A phenylalanine sits on a helix near the C-terminus of the target, a LytR/AlgR family response regulator from Blautia, possibly shown as a single domain. Every structure and binding verdict here comes from computation, not experiment.

Target sequence: MDITYVENIGRNVRYNLQSGRKIEAGRRNGTFEEVVAPLADEKEFVQTHKSFFVNLKYIKSIRENHVLLDNGTEIPVAKRRKTELQNKYMAYTFGDEII

Starting antibody Fv: VH: EVQLVESGGGLVQPDGSLRLSCAVSGYSVSDPHINNWIRQTPGKGLEWVASVFPGGPARYNPSVKGRITISRDGSKNTFYLQMNSLRAEDTAVYYCAKDILLDVFFVMGVWGQGTLVTVSS VL: DIQLTQSPSSLSASVGDRVTITCRASKSVIKYKYNYLNWYQQKPGRAPKLLIYAASRLQSGVPSRFSGSGSGTDFTLTISSLQPEDFATYYCQQRRSMPLTFGQGTKVEIK

Backbone model:
């Protein structure tokens, strides 16, 4: 029901749910970015790494090289994506007060 | 080491204008950080004045909106607080403060030592 | 707007005493799943210093005798064993919504 993060594994995309369930989407049509694009329209998601797309709602801590999720999972953050992650989290936190 | 140093305070007449500076070292004013102005008086205690966000949007306390403008100058690594139409209630020590990110919280973790503004006739 | 009311406005206590300061918000400071309530210490002639963020989380370098508790609208800062260097004024501050607001402060004096 609620997605915590999406992972690209080869040509397969895995959706990791809040419940702990994992949904394998099978072979992807297009790039990872194209497959997750519908979720990217939601303000709560950010790509942290070429292979990871994370729901901001479930981030417990933003660290130097990764984010820690509420369930203890560590998701890598690429150096070049750190600024985008912080900006998106800032927008998520402050919402209408920034806009 | 991050440091913030306020300057530009002093005595000013009612209806006057004053520009405060917050000189920044240890990071660039162009970096994606939130910077804040907070003022303090014995009567009102600590009062948030303004914040500037990455990309340039600024937000102001309604009590000062229309009279105060926050800006930045990347070449001087400085934030400014332009204050116009000053009133006696604007007499305060003015601090600039930078947010830090703790876990997922943006909090005012680095403060300058303040600059005094006195508005009197 | 969220107004913060601290109690008491001032207190005097002896070294070693347990000190409790309360902060009541006019509206909940919860956003999503977190309490956006911070505590600051300010010594005379100095800028405020962050002690506690997110109601109960201790800032690095702050002694463990300081703790925060509460949720929603009612919050407490506790100093478990007051020390001479704890003479200061303490402020709560909310960051749930703008305008950002502070409590009026609680001055702690050492007997």
């Amino acid at each position: 029901m609620d997605i915590t993060y999406v992972e690209n594994i080869g040509r397969n995309v895995r959706y990791n749910l809040q419940s702990g369930r994992k949904i394998e989407a099978g072979r992807r049509n297009g790039t990872f970015e194209e497959v997750v694009a519908p979720l990217a329209d939601e303000k709560e998601f950010v790509q942290t790494h070429k292979s990871f797309f994370v729901n901001l709602k479930y981030i417990k801590s933003i660290r130097e090289n990764h984010v820690l999720l509420d369930n203890g999972t560590e998701i890598p953050v690429a150096k070049r994506r750190k600024t985008e992650l912080q900006n998106k989290y800032m927008a998520y936190t402050f919402g209408d007060e920034i806009i | 080491e991050v440091q913030l140093v306020e300057s530009g305070g002093g005595l000013v007449q009612p209806d006057g204008s004053l520009r405060l500076s917050c000189a920044v070292s240890g990071y660039s004013v162009s970096d994606p950080h939130i910077n804040n102005w907070i003022r303090q008086t014995p009567g009102k205690g600590l009062e948030w004045v303004a914040s500037v966000f990455p990309g340039g949007p600024a937000r102001y306390n309604p009590s000062v909106k229309g009279r105060i403008t926050i800006s930045r100058d990347g070449s001087k690594n400085t934030f400014y607080l332009q204050m116009n139409s000053l009133r006696a209630e604007d007499t305060a020590v003015y601090y600039c403060a930078k947010d830090i990110l703790l876990d997922v919280f943006f909090v005012m973790g680095v403060w300058g030592q303040g600059t005094l503004v006195t508005v009197s006739s | 707007d969220i107004q913060l009311t601290q109690s008491p406005s001032s207190l005097s206590a002896s070294v070693g005493d347990r000190v409790t300061i309360t902060c009541r918000a006019s509206k909940s400071v919860i956003k999503y799943k977190y309490n956006y309530l911070n505590w600051y210490q300010q010594k005379p002639g100095r800028a405020p210093k962050l002690l506690i963020y997110a109601a109960s989380r201790l800032q690095s370098g702050v002694p463990s005798r300081f703790s925060g508790s509460g949720s929603g609208t009612d919050f407490t800062l506790t100093i478990s064993s007051l020390q001479p260097e704890d003479f200061a004024t303490y402020y709560c501050q909310q960051r749930r919504s703008m305008p950002l607001t502070f409590g009026q402060g609680t001055k702690v004096e050492i007997k």

Numbering is sequential along each chain. That phenylalanine, target Phe94, initially meets heavy-chain Ile34, Phe53 and Phe106 and light-chain Arg95. Each round modifies the reference, meaning the best design so far.

Round 1 combines heavy-chain p.Phe106Trp with light-chain p.Arg96Asn, and predicted affinity is far lower. In the reference, heavy-chain Phe106 in CDR-H3 rests against target Tyr89, Met90 and Phe94, while light-chain Arg96 only grazes target Glu97. Tryptophan may be too bulky, but the variant cannot be reliably placed.

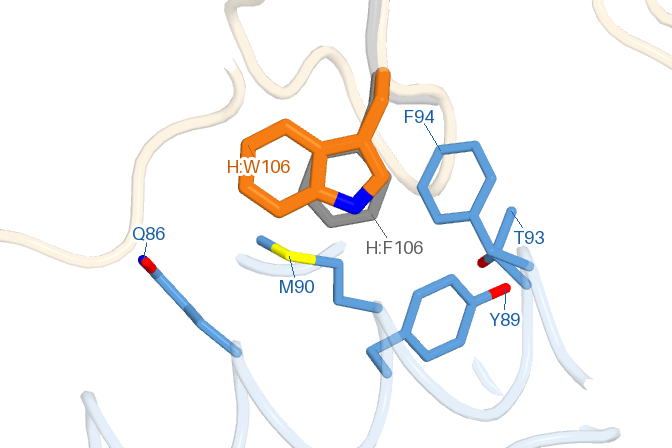
Heavy-chain p.Phe106Trp is overlaid on the reference pose, old side chain gray and new orange, with target Tyr89, Met90 and Phe94 in blue. The close-ups each come from a single predicted structure, whose polar contacts are dashed; a bond that most other predictions lack is treated as absent in the text.

In round 2, heavy-chain p.Phe53Val and p.Arg59Glu rank far lower, leaving no dependable pose. Both lie in CDR-H2, where the phenylalanine covers target Phe94 and Ile98 and the arginine hydrogen-bonds to the target backbone from Glu97 to Ile99. Valine offers less surface, and glutamate may repel target Glu97.

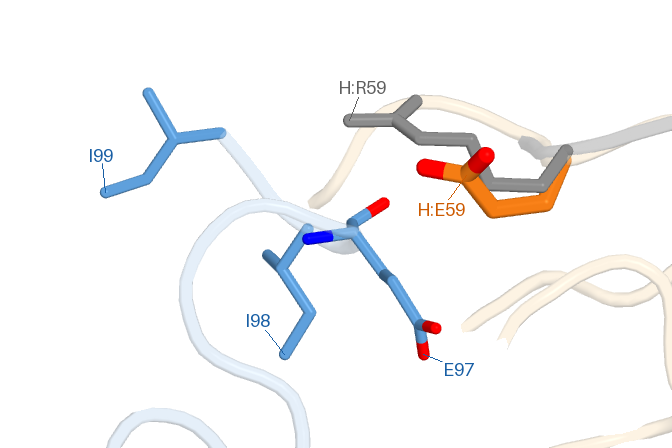
Heavy-chain p.Arg59Glu is overlaid on the reference pose beside target Glu97, Ile98 and Ile99.

With light-chain p.Tyr32Asp and p.Lys33Pro in round 3, the modelled interaction gets much weaker. The original CDR-L1 tyrosine leans on target Tyr92 and bonds to its backbone; the lysine bonds to the target Lys57 backbone and forms a salt bridge with target Asp70. The new pose is uncertain, but a more acidic, constrained loop plausibly suits that aspartate poorly.

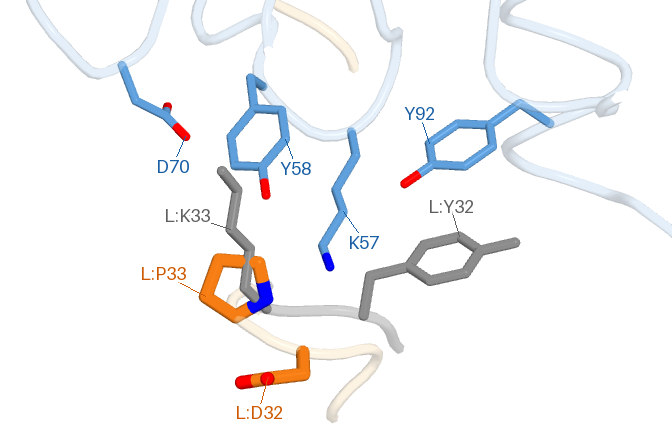
Light-chain p.Tyr32Asp and p.Lys33Pro are overlaid on the reference pose near target Lys57, Asp70 and Tyr92.

Round 4 brings heavy-chain p.Arg59Lys and light-chain p.Tyr32Arg, and predicted affinity is essentially unchanged, so the reference stays. Lysine keeps the hydrogen bond to the target Glu97 backbone but not those to Ile98 and Ile99. Arginine reproduces tyrosine's contacts with target Tyr92, suggesting that a ring is optional there.

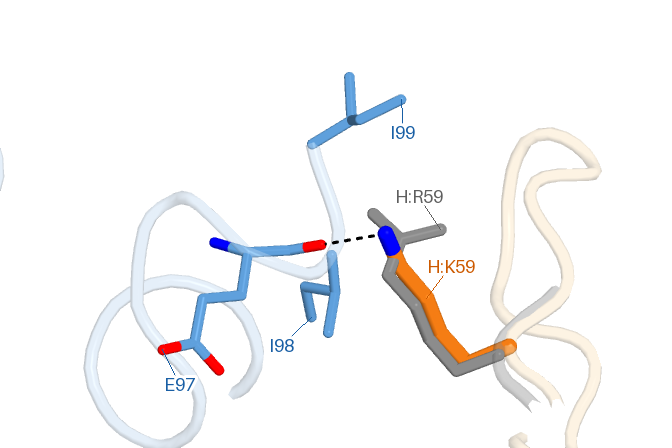
Heavy-chain p.Arg59Lys appears with target Glu97, Ile98 and Ile99.

Heavy-chain p.Ser30Asp, alone in round 5, ranks about level and is not retained. Neither side chain at this CDR-H1 position steadily engages the target. The pose shifts, with heavy-chain Phe53 trading target Ile98 for Ala91, among other exchanges.

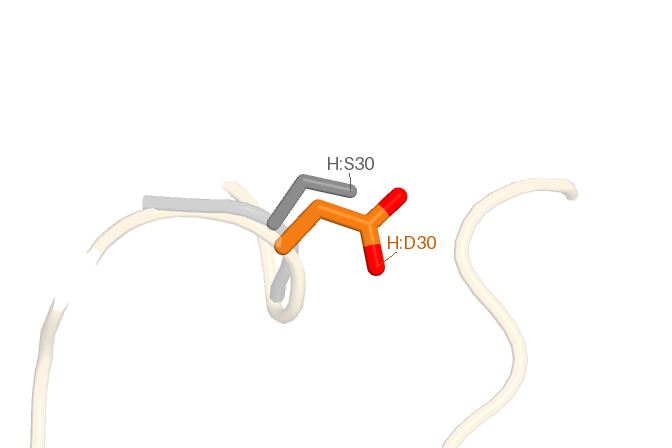
Heavy-chain p.Ser30Asp is shown with the old binder overlaid on the new pose and no target residue nearby.

Round 6 makes heavy-chain p.Phe106Leu, which is computed to be favorable and gives the new reference. Leucine keeps target Met90 and Phe94 but releases Tyr89. In the shifted pose, heavy-chain Leu101 reaches target Tyr89 and Met90, so the smaller side chain may let CDR-H3 settle differently.

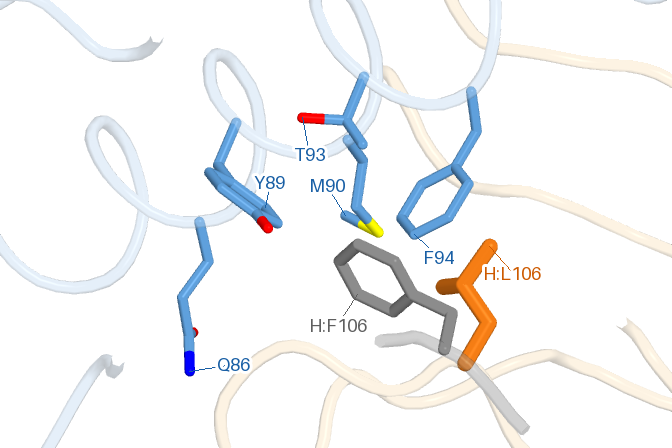
Heavy-chain p.Phe106Leu is drawn with target Tyr89, Met90 and Phe94.

Round 7 pairs heavy-chain p.Ser30Asp with light-chain p.Leu100Trp; predicted affinity is higher, and both carry forward. The CDR-L3 tryptophan reaches target Phe94 from a position that previously lacked lasting contact, while the aspartate stays disengaged. The larger ring is a plausible contributor, but it is not tested alone, and the pose moves again, taking heavy-chain Leu106 off target Phe94.

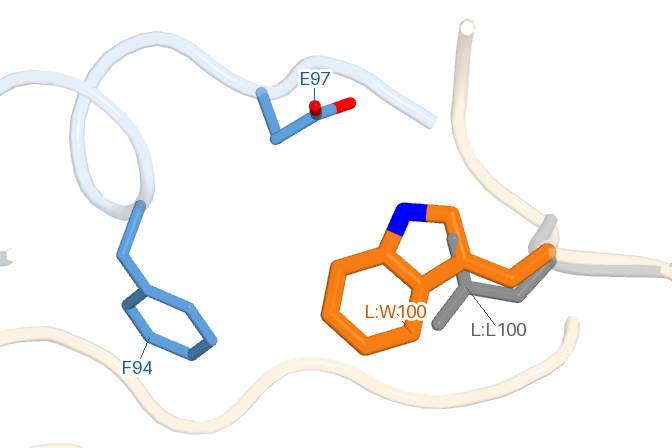
Light-chain p.Leu100Trp appears near target Phe94 and Glu97, with the old binder overlaid on the new pose.

Heavy-chain p.Arg59Lys and light-chain p.Tyr32His, in round 8, are expected to hurt badly. Arginine's contacts with target Phe94 and Gly95 give way to lysine's with Glu97 through Ile99. Histidine engages target Tyr92, which the tyrosine no longer holds. These contacts hardly explain the drop, though heavy-chain Leu101 losing target Gln86 and Met90 may matter.

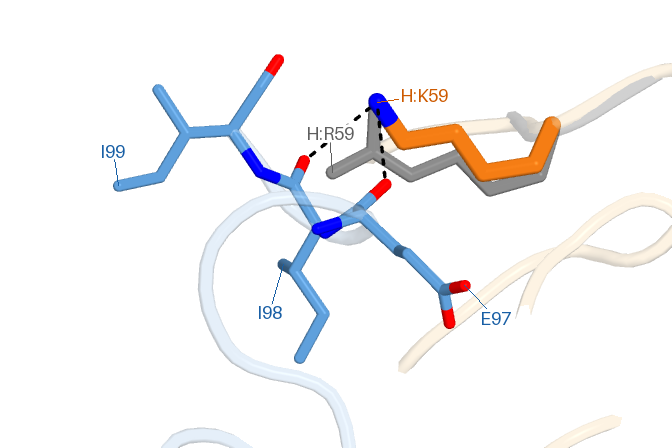
Heavy-chain p.Arg59Lys appears beside target Glu97, Ile98 and Ile99, with the old binder overlaid on the new pose.

Round 9 tries heavy-chain p.Pro57Ser with light-chain p.Tyr32His and ranks far lower. The proline only brushes target Phe94, and the tyrosine has no stable target partner. Without a trustworthy variant pose, the loss is unexplained.

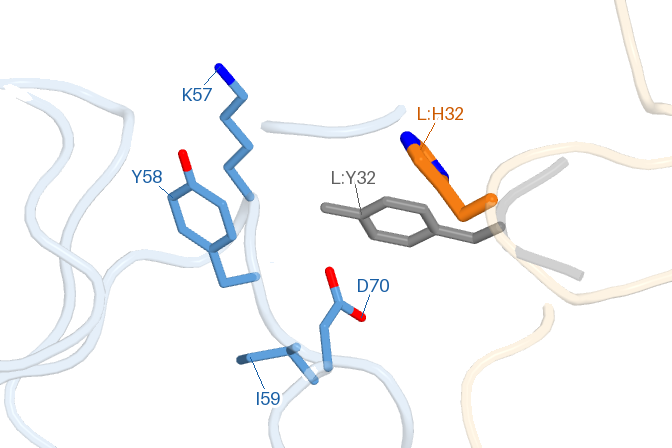
Light-chain p.Tyr32His is overlaid on the reference pose near target Lys57, Tyr58, Ile59 and Asp70.

In round 10, heavy-chain p.Pro57Ser joins heavy-chain p.Leu106Phe, and the modelled interaction gets stronger, making this the reference. Where leucine meets target Met90 and Thr93, the restored phenylalanine spans Tyr89, Met90 and Phe94. Serine merely skims target Ile98 and Ile99 in the shifted pose. Given round 6, the preferred residue at heavy-chain position 106 may depend on its surroundings.

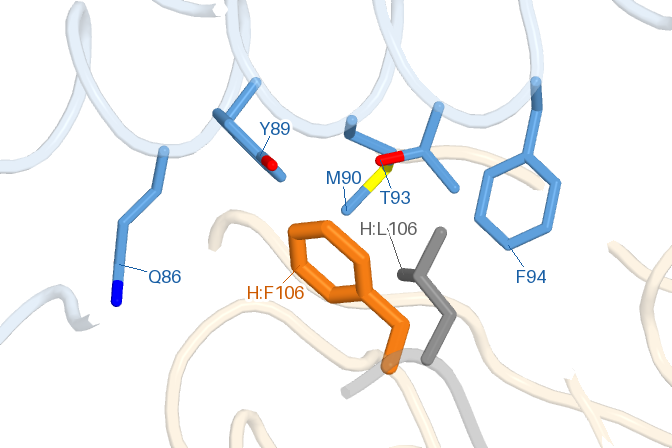
Heavy-chain p.Leu106Phe is shown with target Tyr89, Met90, Thr93 and Phe94.

Round 11 introduces heavy-chain p.Asp103Ser and light-chain p.Ser97Gln, a pair computed to be unfavorable. The new serine preserves the backbone-to-backbone bond with target Ile62 but exchanges packing against target Ser61 for a bond to the Lys60 backbone. Glutamine, like its predecessor, scarcely reaches target Glu97. Heavy-chain Val104 loses target Lys60, so looser packing along this strand may be responsible.

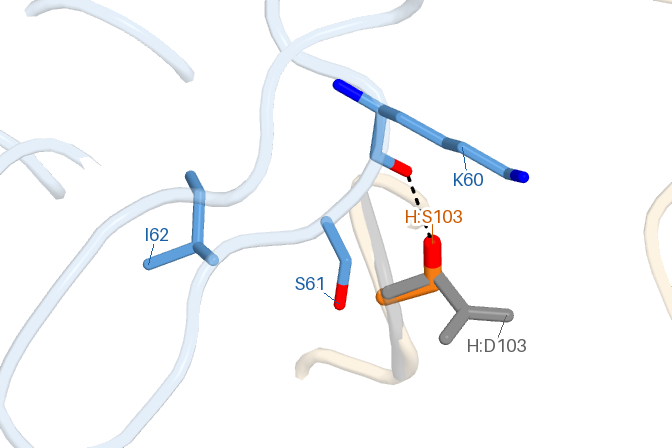
Heavy-chain p.Asp103Ser is drawn beside target Lys60, Ser61 and Ile62.

With heavy-chain p.Phe53Leu and light-chain p.Tyr34Leu in round 12, predicted affinity is much lower, and no reliable pose emerges. The phenylalanine lies against target Met90, Phe94 and Ile98, while the tyrosine sits loosely by target Ile59, Lys60, Asp70 and Tyr89. Either ring may fill space that leucine cannot.

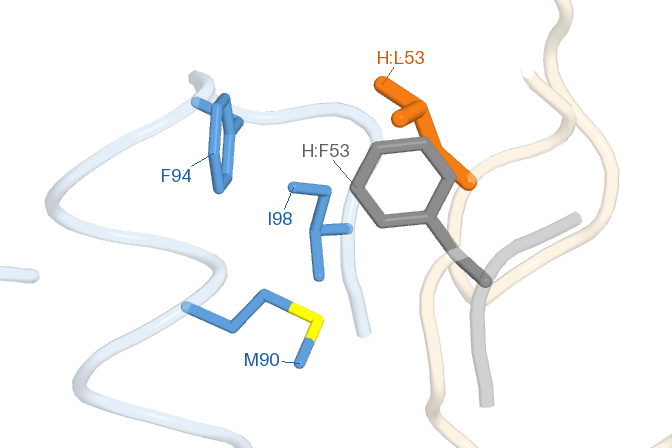
Heavy-chain p.Phe53Leu is overlaid on the reference pose with target Met90, Phe94 and Ile98.

Round 13 tests heavy-chain p.Arg59Asp alone, and the modelled interaction gets far weaker. Arginine bonds to the target Glu97 backbone and lies along Glu97 and Ile98, whereas aspartate hardly reaches either. A short acidic side chain probably both forfeits the hydrogen bond and repels the glutamate, consistent with round 2.

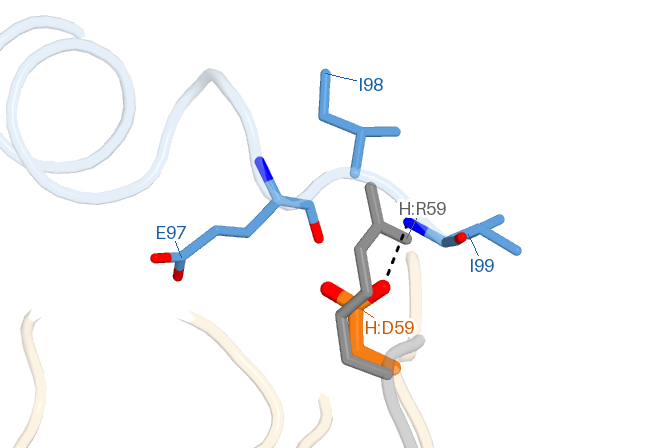
Heavy-chain p.Arg59Asp appears with target Glu97, Ile98 and Ile99.

Light-chain p.Tyr32His and p.Met98Phe, in round 14, are together expected to help and enter the reference. Histidine stays against target Tyr92 without tyrosine's hydrogen bond. Phenylalanine swaps methionine's contacts with target Glu97 for Phe94 and Ile98, natural partners for a nonpolar ring. Heavy-chain Ser57 also gains a bond to the target Ile98 backbone. Better hydrophobic coverage is a reasonable explanation, though neither substitution is isolated.

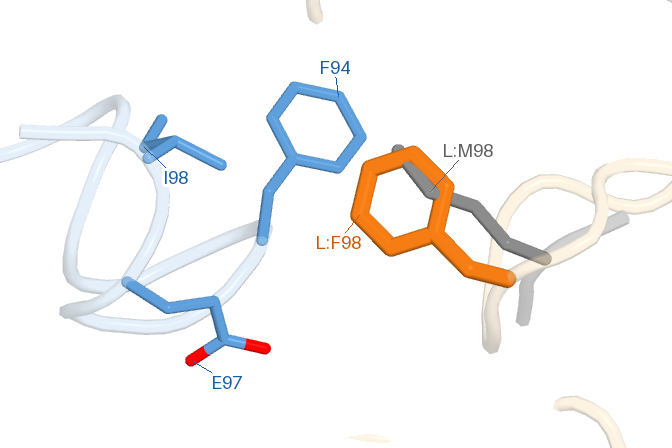
Light-chain p.Met98Phe is shown with target Phe94, Glu97 and Ile98.

Round 15 combines heavy-chain p.Phe106Leu with light-chain p.His32Lys and ranks far lower. Leucine gives up target Tyr89, lysine lets go of target Tyr92, and light-chain Arg95 and Phe98 both lose target Phe94. Since leucine is favored in round 6, the cause could be the changed surroundings, the lysine, or both.

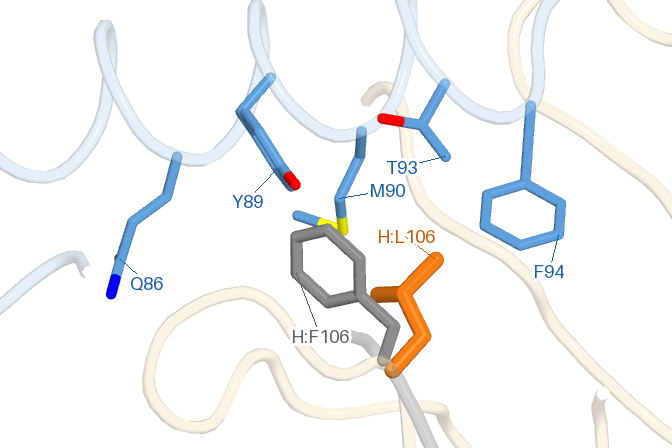
Heavy-chain p.Phe106Leu is drawn near target Tyr89, Met90 and Phe94.

The best design overall is that of round 14, with predicted affinity far higher than the start. It carries heavy-chain p.Ser30Asp and p.Pro57Ser, plus light-chain p.Tyr32His, p.Met98Phe and p.Leu100Trp, and its interface is modelled with confidence.

Final sequence: VH: EVQLVESGGGLVQPDGSLRLSCAVSGYSVDDPHINNWIRQTPGKGLEWVASVFPGGSARYNPSVKGRITISRDGSKNTFYLQMNSLRAEDTAVYYCAKDILLDVFFVMGVWGQGTLVTVSS VL: DIQLTQSPSSLSASVGDRVTITCRASKSVIKHKYNYLNWYQQKPGRAPKLLIYAASRLQSGVPSRFSGSGSGTDFTLTISSLQPEDFATYYCQQRRSFPWTFGQGTKVEIK

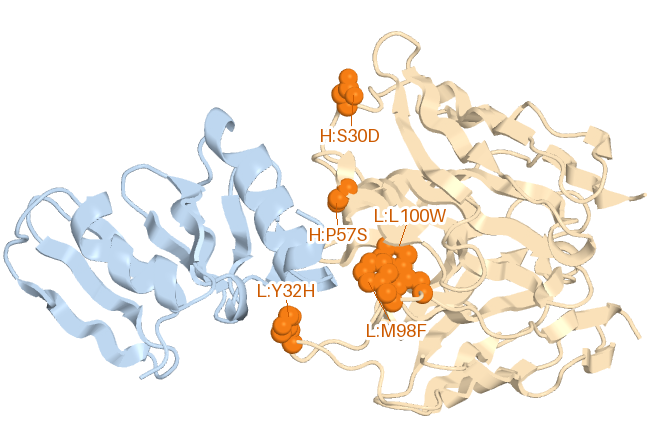
The whole final complex shows the target in pale blue and the binder in pale orange, with side chains that differ from the start as orange spheres.

The predictions favor aromatic coverage of target Phe94 and Ile98, supplied by light-chain Phe98 and Trp100 and heavy-chain Phe53. Heavy-chain position 106 extends that coverage to target Tyr89 and Met90, with phenylalanine in the best design and leucine favored in the starting background. Along the target strand, the models favor keeping heavy-chain Asp103, backbone-paired with target Ile62, and the compact, nonpolar heavy-chain Val104. At the edges they favor positive charges: heavy-chain Arg59 facing target Glu97, and light-chain Lys33 facing target Asp70. Results at light-chain position 32 vary with context.

The clearest thing to avoid is an acidic residue at heavy-chain position 59. With less certainty, because the substitutions come in pairs, the predictions also disfavor tryptophan at heavy-chain 106, smaller aliphatic residues at heavy-chain 53, and aspartate with proline at light-chain 32 and 33.